Researcher: The target is the 4-vinyl reductase 4VR domain-containing protein from a Fermentibacteria bacterium.

Target sequence: MNLKQLAEEYYSSFTERKVWKMLKYVQCPDWLEPLCKSAEELIVPQFEKRRWNPERGAVLLSGERYIMYRSEAVAVALREQLSQVMGQGAGIVMYQFGKACGRSDAKYYFNKLQVDDSELKHAMGTVACAMNGFAVVEVLPESKPVLNNDYLMVYQHHNSYEAESNLDKGNKSDQAICFMNAGYSAGWCSEASGMNLEAKEITCRATGDSQCRFVLAPPNRIHKRVEEIRKIYPRN

Starting binder sequence: DLYPLRLLLGYVIERVDTNDPEIAALIAEAKRLARITFYTKDEGEKARLRAELLDVILEIIEKGGVDEQAAVEEMKWEI

Predicted complex (target, then binder):
């Protein structure tokens, strides 16, 4: 079989059943909504092609090695241990780790799949977040991911593993704690836009808020953007 | 749907000399075709563009010295 025959077989037999569909929980701005289908077609297969190779002690998702930790181990136990060593610096370390992961994953998938469109790159991030089991992403209408200093993303995480794991332990926080999720979004979207971006969780279920809400913007704009968004979406 | 063609393009780019001007030009043409195809709504024209994109990728394989059988095996796994 050659590559032409393989492609012909693929397109003659292709059905929507080969593409995992996102649930109706995602609300999208006009620029993102038509891209969600294409993003699912690109990302979902990466997670469906799983190999379990216990003889090598390996799990592969479409050729990339993954490891599994319980969400509590990362969201609660790791944070507690880092806090014992560095106090409030624990959140900074977790955020930066999450940012490195998001940038690395984005770079990997954009190169593997040869995606150059910034908007499609952003849509792929929402699907990757869900497929990794971090959260379901809802992108809010205020979002304007323009490729300049006016960049803005405003979004919510439903079922954040960081918030839920802490709530399940009875850990009520006086500050937002979805550090790795915020970092991951900042890393992915920085790679997607070609700019350095920072994310701030401005409401968090672990603090008693009804949702985990984030603002993502250039570092020199993030404080002003947080103030603007808090006026639009007042805290509970 | 461009999934198998995007995968194949990514696969061949990793295995060729992207500094070779002839290869770089073919890669640029493949990327151009992928972009046009993605935004094309007419299904007949989209199918034609996918075929043209595949032909450009096959030329990259030939001129870049990519092992086509290894590419077929990778694609079978990925799709």
């Amino acid at each position: 079989m050659n590559l032409k025959q393989l492609a012909e077989e693929y397109y003659s037999s292709f059905t929507e059943r080969k593409v995992w569909k996102m649930l109706k929980y995602v609300q999208c701005p006009d620029w993102l909504e038509p891209l969600c289908k294409s993003a699912e077609e690109l990302i979902v297969p990466q997670f469906e092609k799983r190999r379990w190779n216990p003889e090598r002690g390996a799990v592969l998702l479409s050729g990339e090695r993954y490891i599994m930790y319980r969400s509590e181990a990362v969201a609660v136990a790791l944070r507690e241990q880092l806090s014992q060593v560095m106090g409030q610096g624990a959140g900074i370390v977790m955020y930066q780790f999450g940012k490195a992961c998001g940038r690395s994953d984005a770079k990997y998938y954009f190169n593997k799949l040869q995606v150059d469109d910034s908007e499609l790159k952003h849509a792929m991030g929402t699907v990757a977040c869900a497929m990794n089991g971090f959260a379901v992403v809802e992108v809010l209408p205020e979002s304007k991911p323009v490729l300049n200093n006016d960049y803005l993303m405003v979004y919510q995480h439903h079922n954040s593993y960081e918030a839920e794991s802490n709530l399940d332990k009875g850990n009520k926080s006086d500050q937002a704690i979805c550090f790795m999720n915020a970092g991951y979004s900042a890393g992915w979207c920085s790679e997607a836009s070609g700019m350095n971006l920072e994310a701030k969780e401005i409401t968090c279920r672990a603090t008693g808020d009804s949702q985990c809400r984030f603002v993502l913007a250039p570092p020199n704009r993030i404080h002003k953007r947080v103030e603007e968004i808090r006026k639009i979406y007042p805290r509970n | 749907d461009l999934y198998p063609l995007r995968l194949l393009l990514g696969y061949v780019i990793e295995r060729v000399d992207t500094n070779d001007p002839e290869i770089a030009a073919l890669i640029a043409e493949a990327k151009r075709l992928a972009r046009i195809t993605f935004y094309t709504k007419d299904e007949g024209e989209k199918a034609r563009l996918r075929a043209e994109l595949l032909d450009v990728i096959l030329e990259i394989i030939e001129k870049g010295g990519v092992d086509e059988q290894a590419a077929v095996e990778e694609m079978k796994w990925e799709i």

None of these binders has been made or tested; all structures and binding effects are predictions.

What consequence does Y3K in the binder have for binding?

Modeller: Predicted binding becomes much weaker. In the binder's first helix, Y3 lies against target L42, P45 and L113 and hydrogen-bonds to Q46. With lysine, no reliable complex emerges, perhaps because a flexible, charged chain covers that greasy patch poorly.

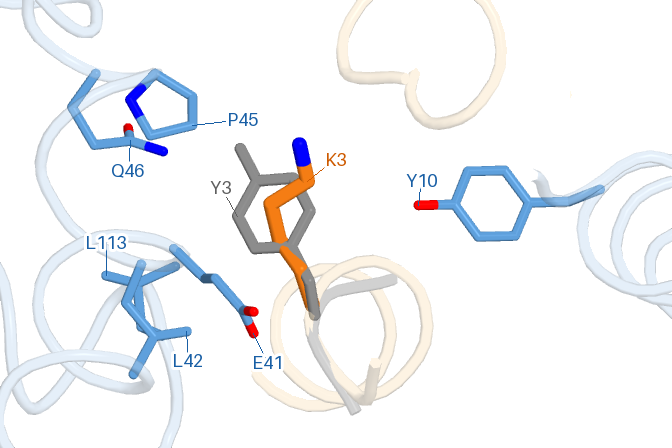
Y3K beside target L42, P45, Q46 and L113, with the old side chain gray, the new one orange and target residues blue. Here and below, any dashes link polar atoms that lie close in one sampled model; the description keeps to bonds found in a majority of the models.

Researcher: How's binding affected by K76H+E78N?

Modeller: Negatively, in the prediction. Both sit in the binder's fourth helix. K76 rests on target L6, which histidine only grazes. E78 hydrogen-bonds to target S62 and forms a salt bridge with K112, and neutral asparagine keeps neither. Either edit could be responsible.

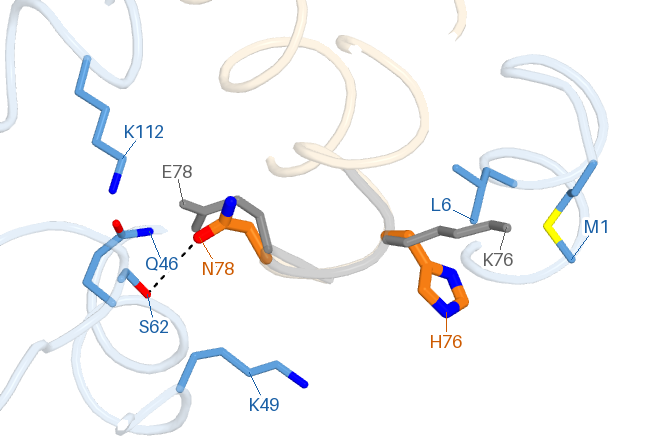
K76H+E78N with target L6, S62 and K112.

Researcher: If you tried D1N+L5P, what would you anticipate?

Modeller: A predicted improvement, so this becomes the parent sequence. The binder's N-terminal D1 sits near target E41, like charge against like. Asparagine keeps the hydrogen bonds to target Y10 and Y11 and now packs against E41, while binder position 5 only brushes Y11 before and after. Relief of repulsion is plausible, though neither edit is isolated.

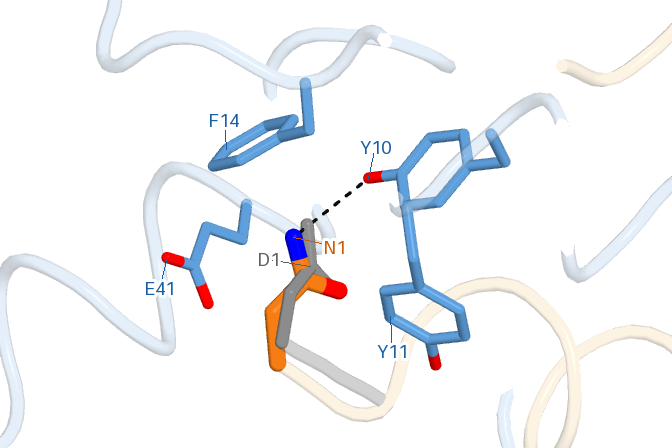
D1N with target Y10, Y11, F14 and E41.

Researcher: Does N1V+I13S strengthen or weaken the complex?

Modeller: It is predicted to weaken it greatly, leaving no dependable binding mode. Valine's side chain cannot hydrogen-bond to target Y10, and serine offers less surface than the first helix's I13, which leans on target Q114. Either could matter.

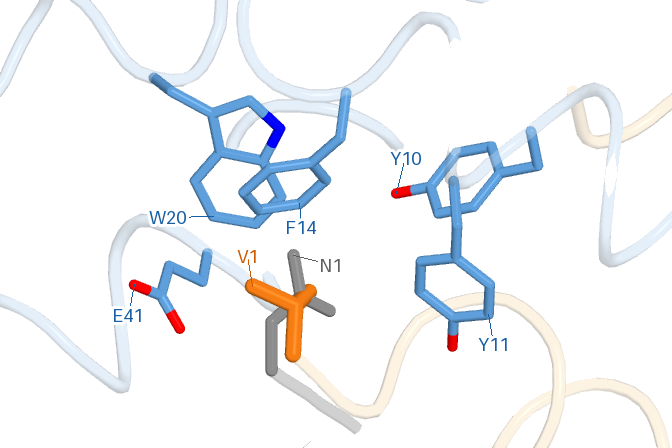
N1V with target Y10, Y11, F14 and E41.

Researcher: Is I61F+E68D harmful or helpful?

Modeller: Harmful, by prediction. Binder I61 in the third helix and E68 in the fourth only skim target L3, and both replacements pack against it. However, binder M75 loses contact with target L3, and binder K76 with target L6. The gains may come at their neighbours' expense.

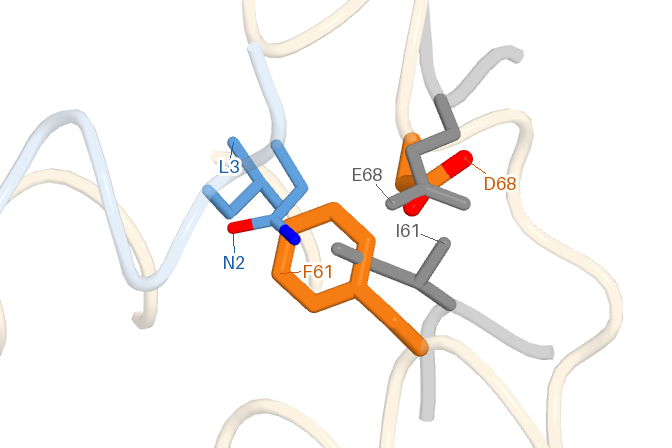
I61F+E68D with target N2 and L3.

Researcher: What does Y3K+E78D do to binding?

Modeller: Computed binding becomes far weaker, with no credible placement. Binder Y3 loses its ring, and the acid that reaches target S62 and K112 is shortened. Y3K alone already has this effect, so little can be learned about E78D.

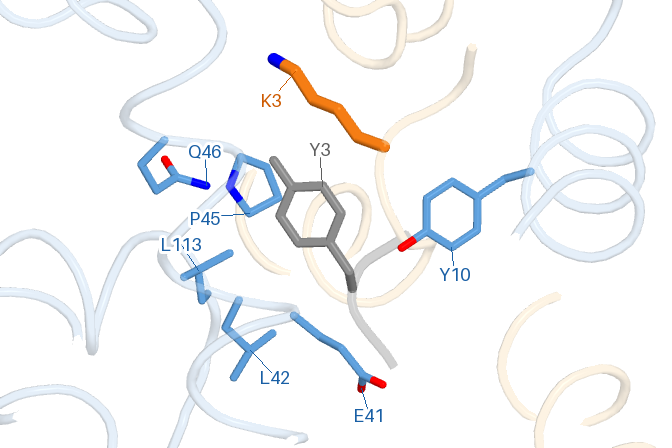
Y3K, overlaid on the parent's pose, with target Y10, L42, P45, Q46 and L113.

Researcher: How's binding affected by Y3L+L9Y?

Modeller: Very negatively; the prediction settles on no reliable arrangement. Leucine keeps binder position 3 hydrophobic but lacks the ring and hydroxyl, while tyrosine adds bulk where the first helix's L9 meets target Q114. Hydrophobicity alone may be insufficient at position 3, but L9Y could equally be the cause.

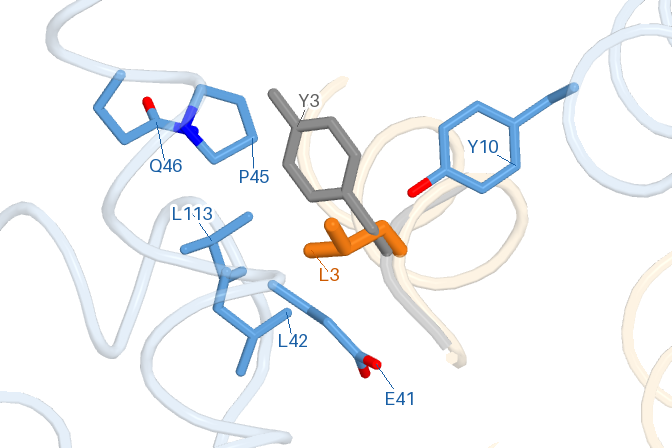
Y3L, overlaid on the parent's pose, with target Y10, L42, P45, Q46 and L113.

Researcher: What would you anticipate from W77E?

Modeller: A large predicted decline. In the binder's fourth helix, W77 lies against target R51, and glutamate replaces that packing with a salt bridge. That looks favorable, so the contacts don't explain the result. An exposed ion pair may be worth less than tryptophan's broad surface.

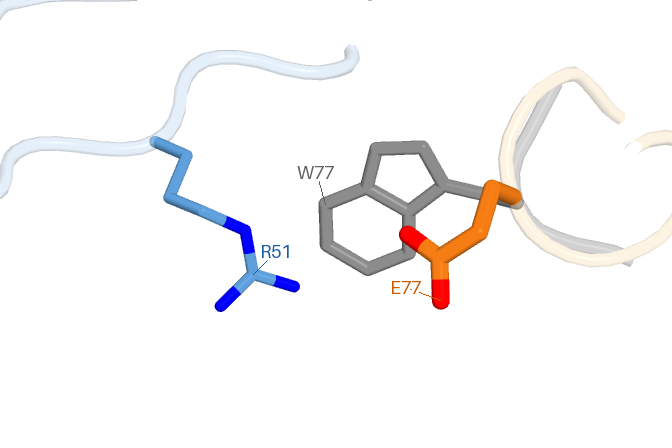
W77E with target R51.

Researcher: Does R6L+E78Y strengthen or weaken the complex?

Modeller: It weakens the modelled complex sharply, and no trustworthy pose remains. The first helix's R6 lies along target L42, L113 and V115 and hydrogen-bonds to the Q114 backbone, which leucine's side chain cannot do. Tyrosine also removes the charge that pairs with target K112. The effects can't be separated.

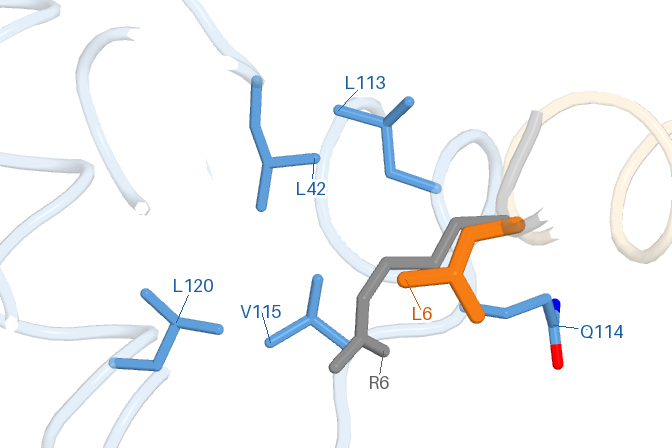
R6L, overlaid on the parent's pose, with target L42, L113, Q114 and V115.

Researcher: Is R50M+D55Y harmful or helpful?

Modeller: Very harmful in the prediction, which finds no convincing complex. In the binder's third helix, R50 rests on target Y11 and D55 forms a salt bridge with target K4. Both charges disappear, and either may help hold this helix against the target.

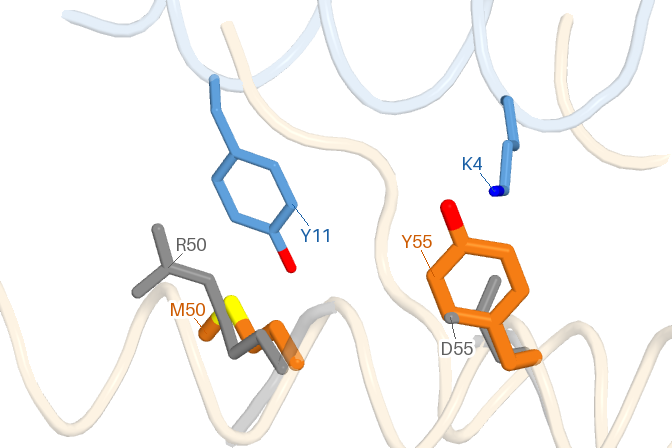
R50M+D55Y, overlaid on the parent's pose, with target K4 and Y11.

Researcher: What consequence does L7W+F38I have?

Modeller: Predicted binding becomes weaker. The first helix's L7 fits against target K112 and L113, which tryptophan hardly reaches despite its size. The second helix's F38 covers target L35, S38 and L120, while isoleucine keeps only S38. Binder N1 also loses its hydrogen bonds to target Y10 and Y11, suggesting a wider shift in fit.

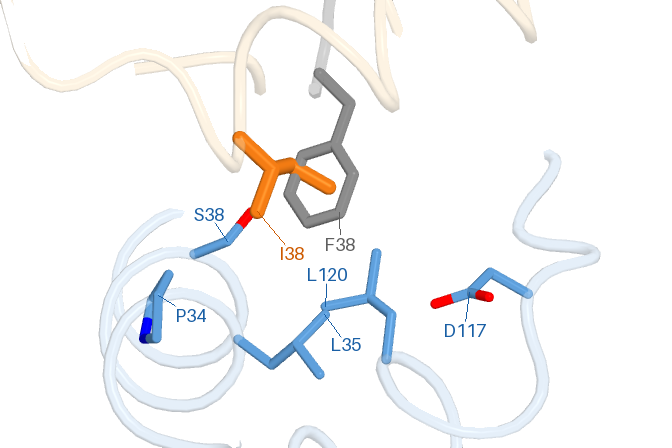
F38I with target L35, S38 and L120.

Researcher: How's binding affected by P4F?

Modeller: Positively, in the prediction, and it joins the parent sequence. In the binder's first helix, P4 contacts target Y10 and Y11. Phenylalanine keeps both and extends to target L6 and A7, probably filling hydrophobic space that proline leaves open. Binder E68 also gains a hydrogen bond to the target L3 backbone, and binder E78 one to target Q46.

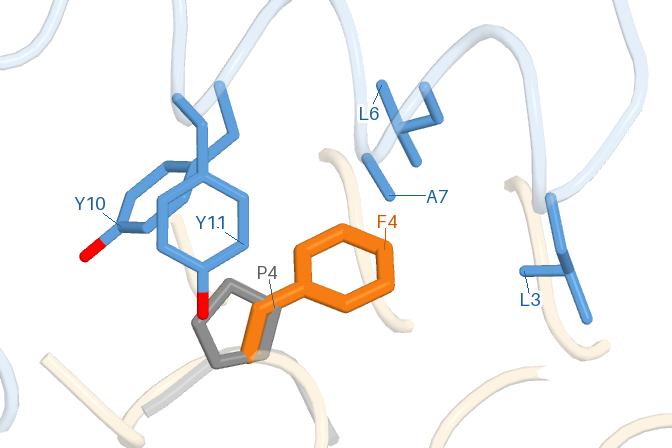
P4F with target L6, A7, Y10 and Y11.

Researcher: If you tried Y3R+P5A, what would you expect?

Modeller: A steep predicted decline. Arginine still touches target L42 and P45 but loses L113 and the Q46 hydrogen bond, and binder E78 loses its bond to Q46 too. Alanine, like proline, only brushes target Y11. Given the lysine result, charge at position 3 is the likelier cause, though it isn't isolated here.

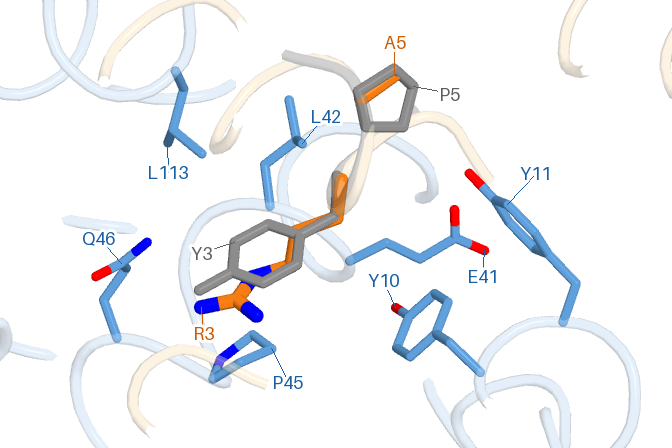
Y3R+P5A with target Y11, L42, P45, Q46 and L113.

Researcher: Does Y3W strengthen or weaken the complex?

Modeller: Neither, as predicted, so the parent sequence keeps tyrosine. Tryptophan retains target L42 and P45 and adds Y10, while giving up L113 and the Q46 hydrogen bond. Together with the lysine, leucine and arginine variants, this suggests that an aromatic ring matters more than that bond.

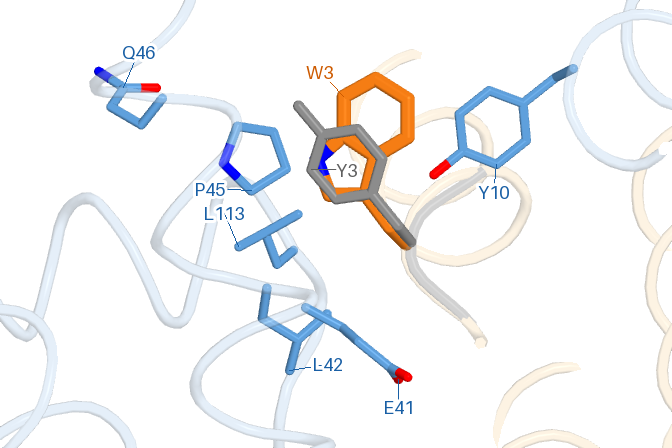
Y3W with target Y10, L42, P45, Q46 and L113.

Researcher: Is L9R+E68Q harmful or helpful?

Modeller: Strongly harmful by prediction, with no reliable docking. Arginine puts a charge where binder L9 meets target Q114. Glutamine neutralizes binder E68, which hydrogen-bonds to the target L3 backbone. Glutamine can still form such bonds, so the old contacts don't identify the cause.

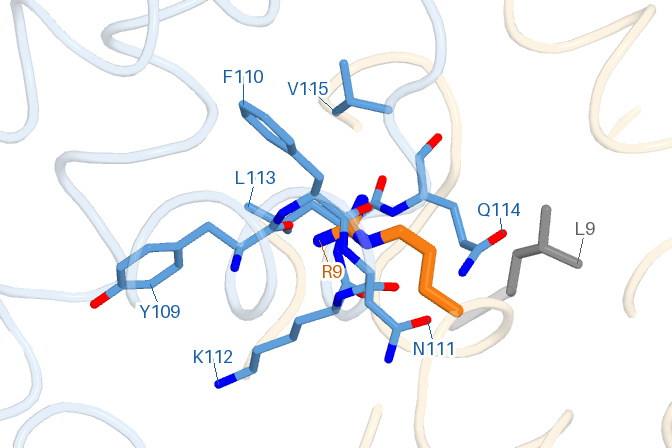
L9R, overlaid on the parent's pose, with target K112, L113, Q114 and V115.

Researcher: What does I61M+K63A do to binding?

Modeller: Predicted binding becomes stronger, and both edits enter the parent sequence. Methionine packs against target L3, which binder I61 only skims, and binder E68 gains contact with target N2. Phenylalanine also reached L3, in a pair that fared worse, so methionine's flexibility may matter. Binder position 63, also in the third helix, has no steady target contact either way, but alanine could help by favoring the helix.

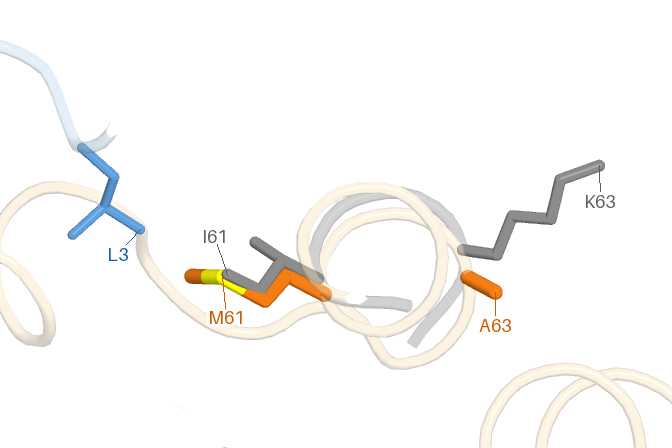
I61M+K63A with target L3.

Researcher: How's binding affected by N1R+E68Y?

Modeller: Very negatively, with no dependable complex predicted. Binder N1 nestles against target Y11, F14 and E41, and binder E68 against target N2 and L3. Arginine might seem a good partner for E41, but both replacements are much bulkier, and either could crowd its site.

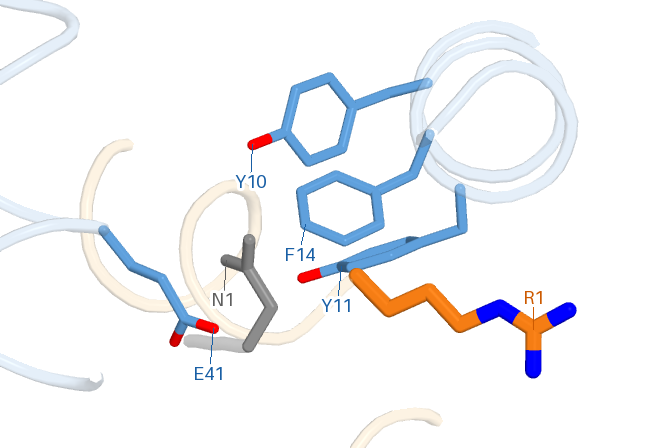
N1R, overlaid on the parent's pose, with target Y10, Y11, F14 and E41.

Researcher: What would you anticipate from L7E+M75L?

Modeller: A large predicted decline, without a credible pose. The fourth helix's M75 only grazes target L3 and L6, whereas binder L7 packs against target K112 and L113. Burying an acid there is the likelier problem, despite the nearby lysine, but that is an inference from a paired edit.

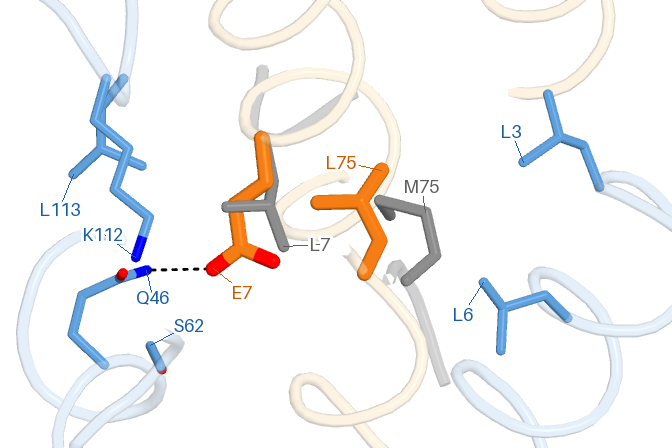
L7E+M75L with target L3, L6, K112 and L113.

Researcher: Which design is best overall?

Modeller: The one carrying D1N+P4F+L5P+I61M+K63A. Its modelled interface is confident, and it is predicted to bind far better than the starting binder.

Final binder sequence: NLYFPRLLLGYVIERVDTNDPEIAALIAEAKRLARITFYTKDEGEKARLRAELLDVILEIMEAGGVDEQAAVEEMKWEI

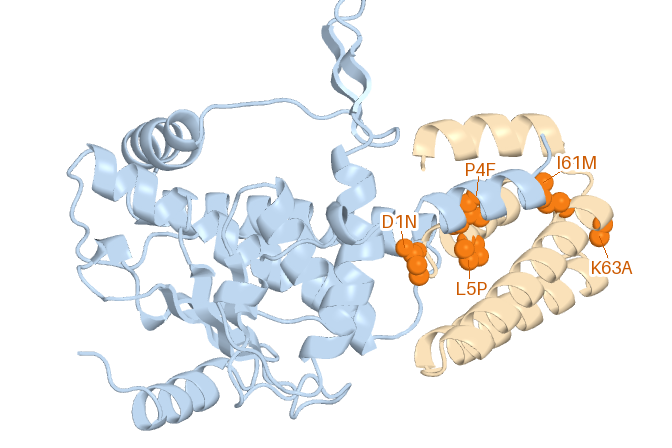
The whole final complex, with the target pale blue, the binder pale orange and side chains that differ from the start as orange spheres.

Researcher: What does this target want from a binder?

Modeller: The predictions favor aromatic rings at binder positions 3 and 4: tyrosine or tryptophan over target L42 and P45, and phenylalanine against target L6, A7, Y10 and Y11. They also favor tryptophan over glutamate at binder position 77.

Paired edits give less certain support to a small, neutral polar residue at binder position 1 beside target E41, leucines at binder positions 7 and 9 along target K112 to Q114, binder F38 against target L35 and L120, and binder M61 against target L3. On similar evidence, they favor keeping binder R6 bonded to the target Q114 backbone and binder E68 to the target L3 backbone, along with the salt bridges from binder D55 to target K4 and binder E78 to target K112.

The predictions argue against positive charge at binder position 3, probably against an acid at position 7, and against assuming that a new salt bridge or a larger side chain repays the packing it displaces.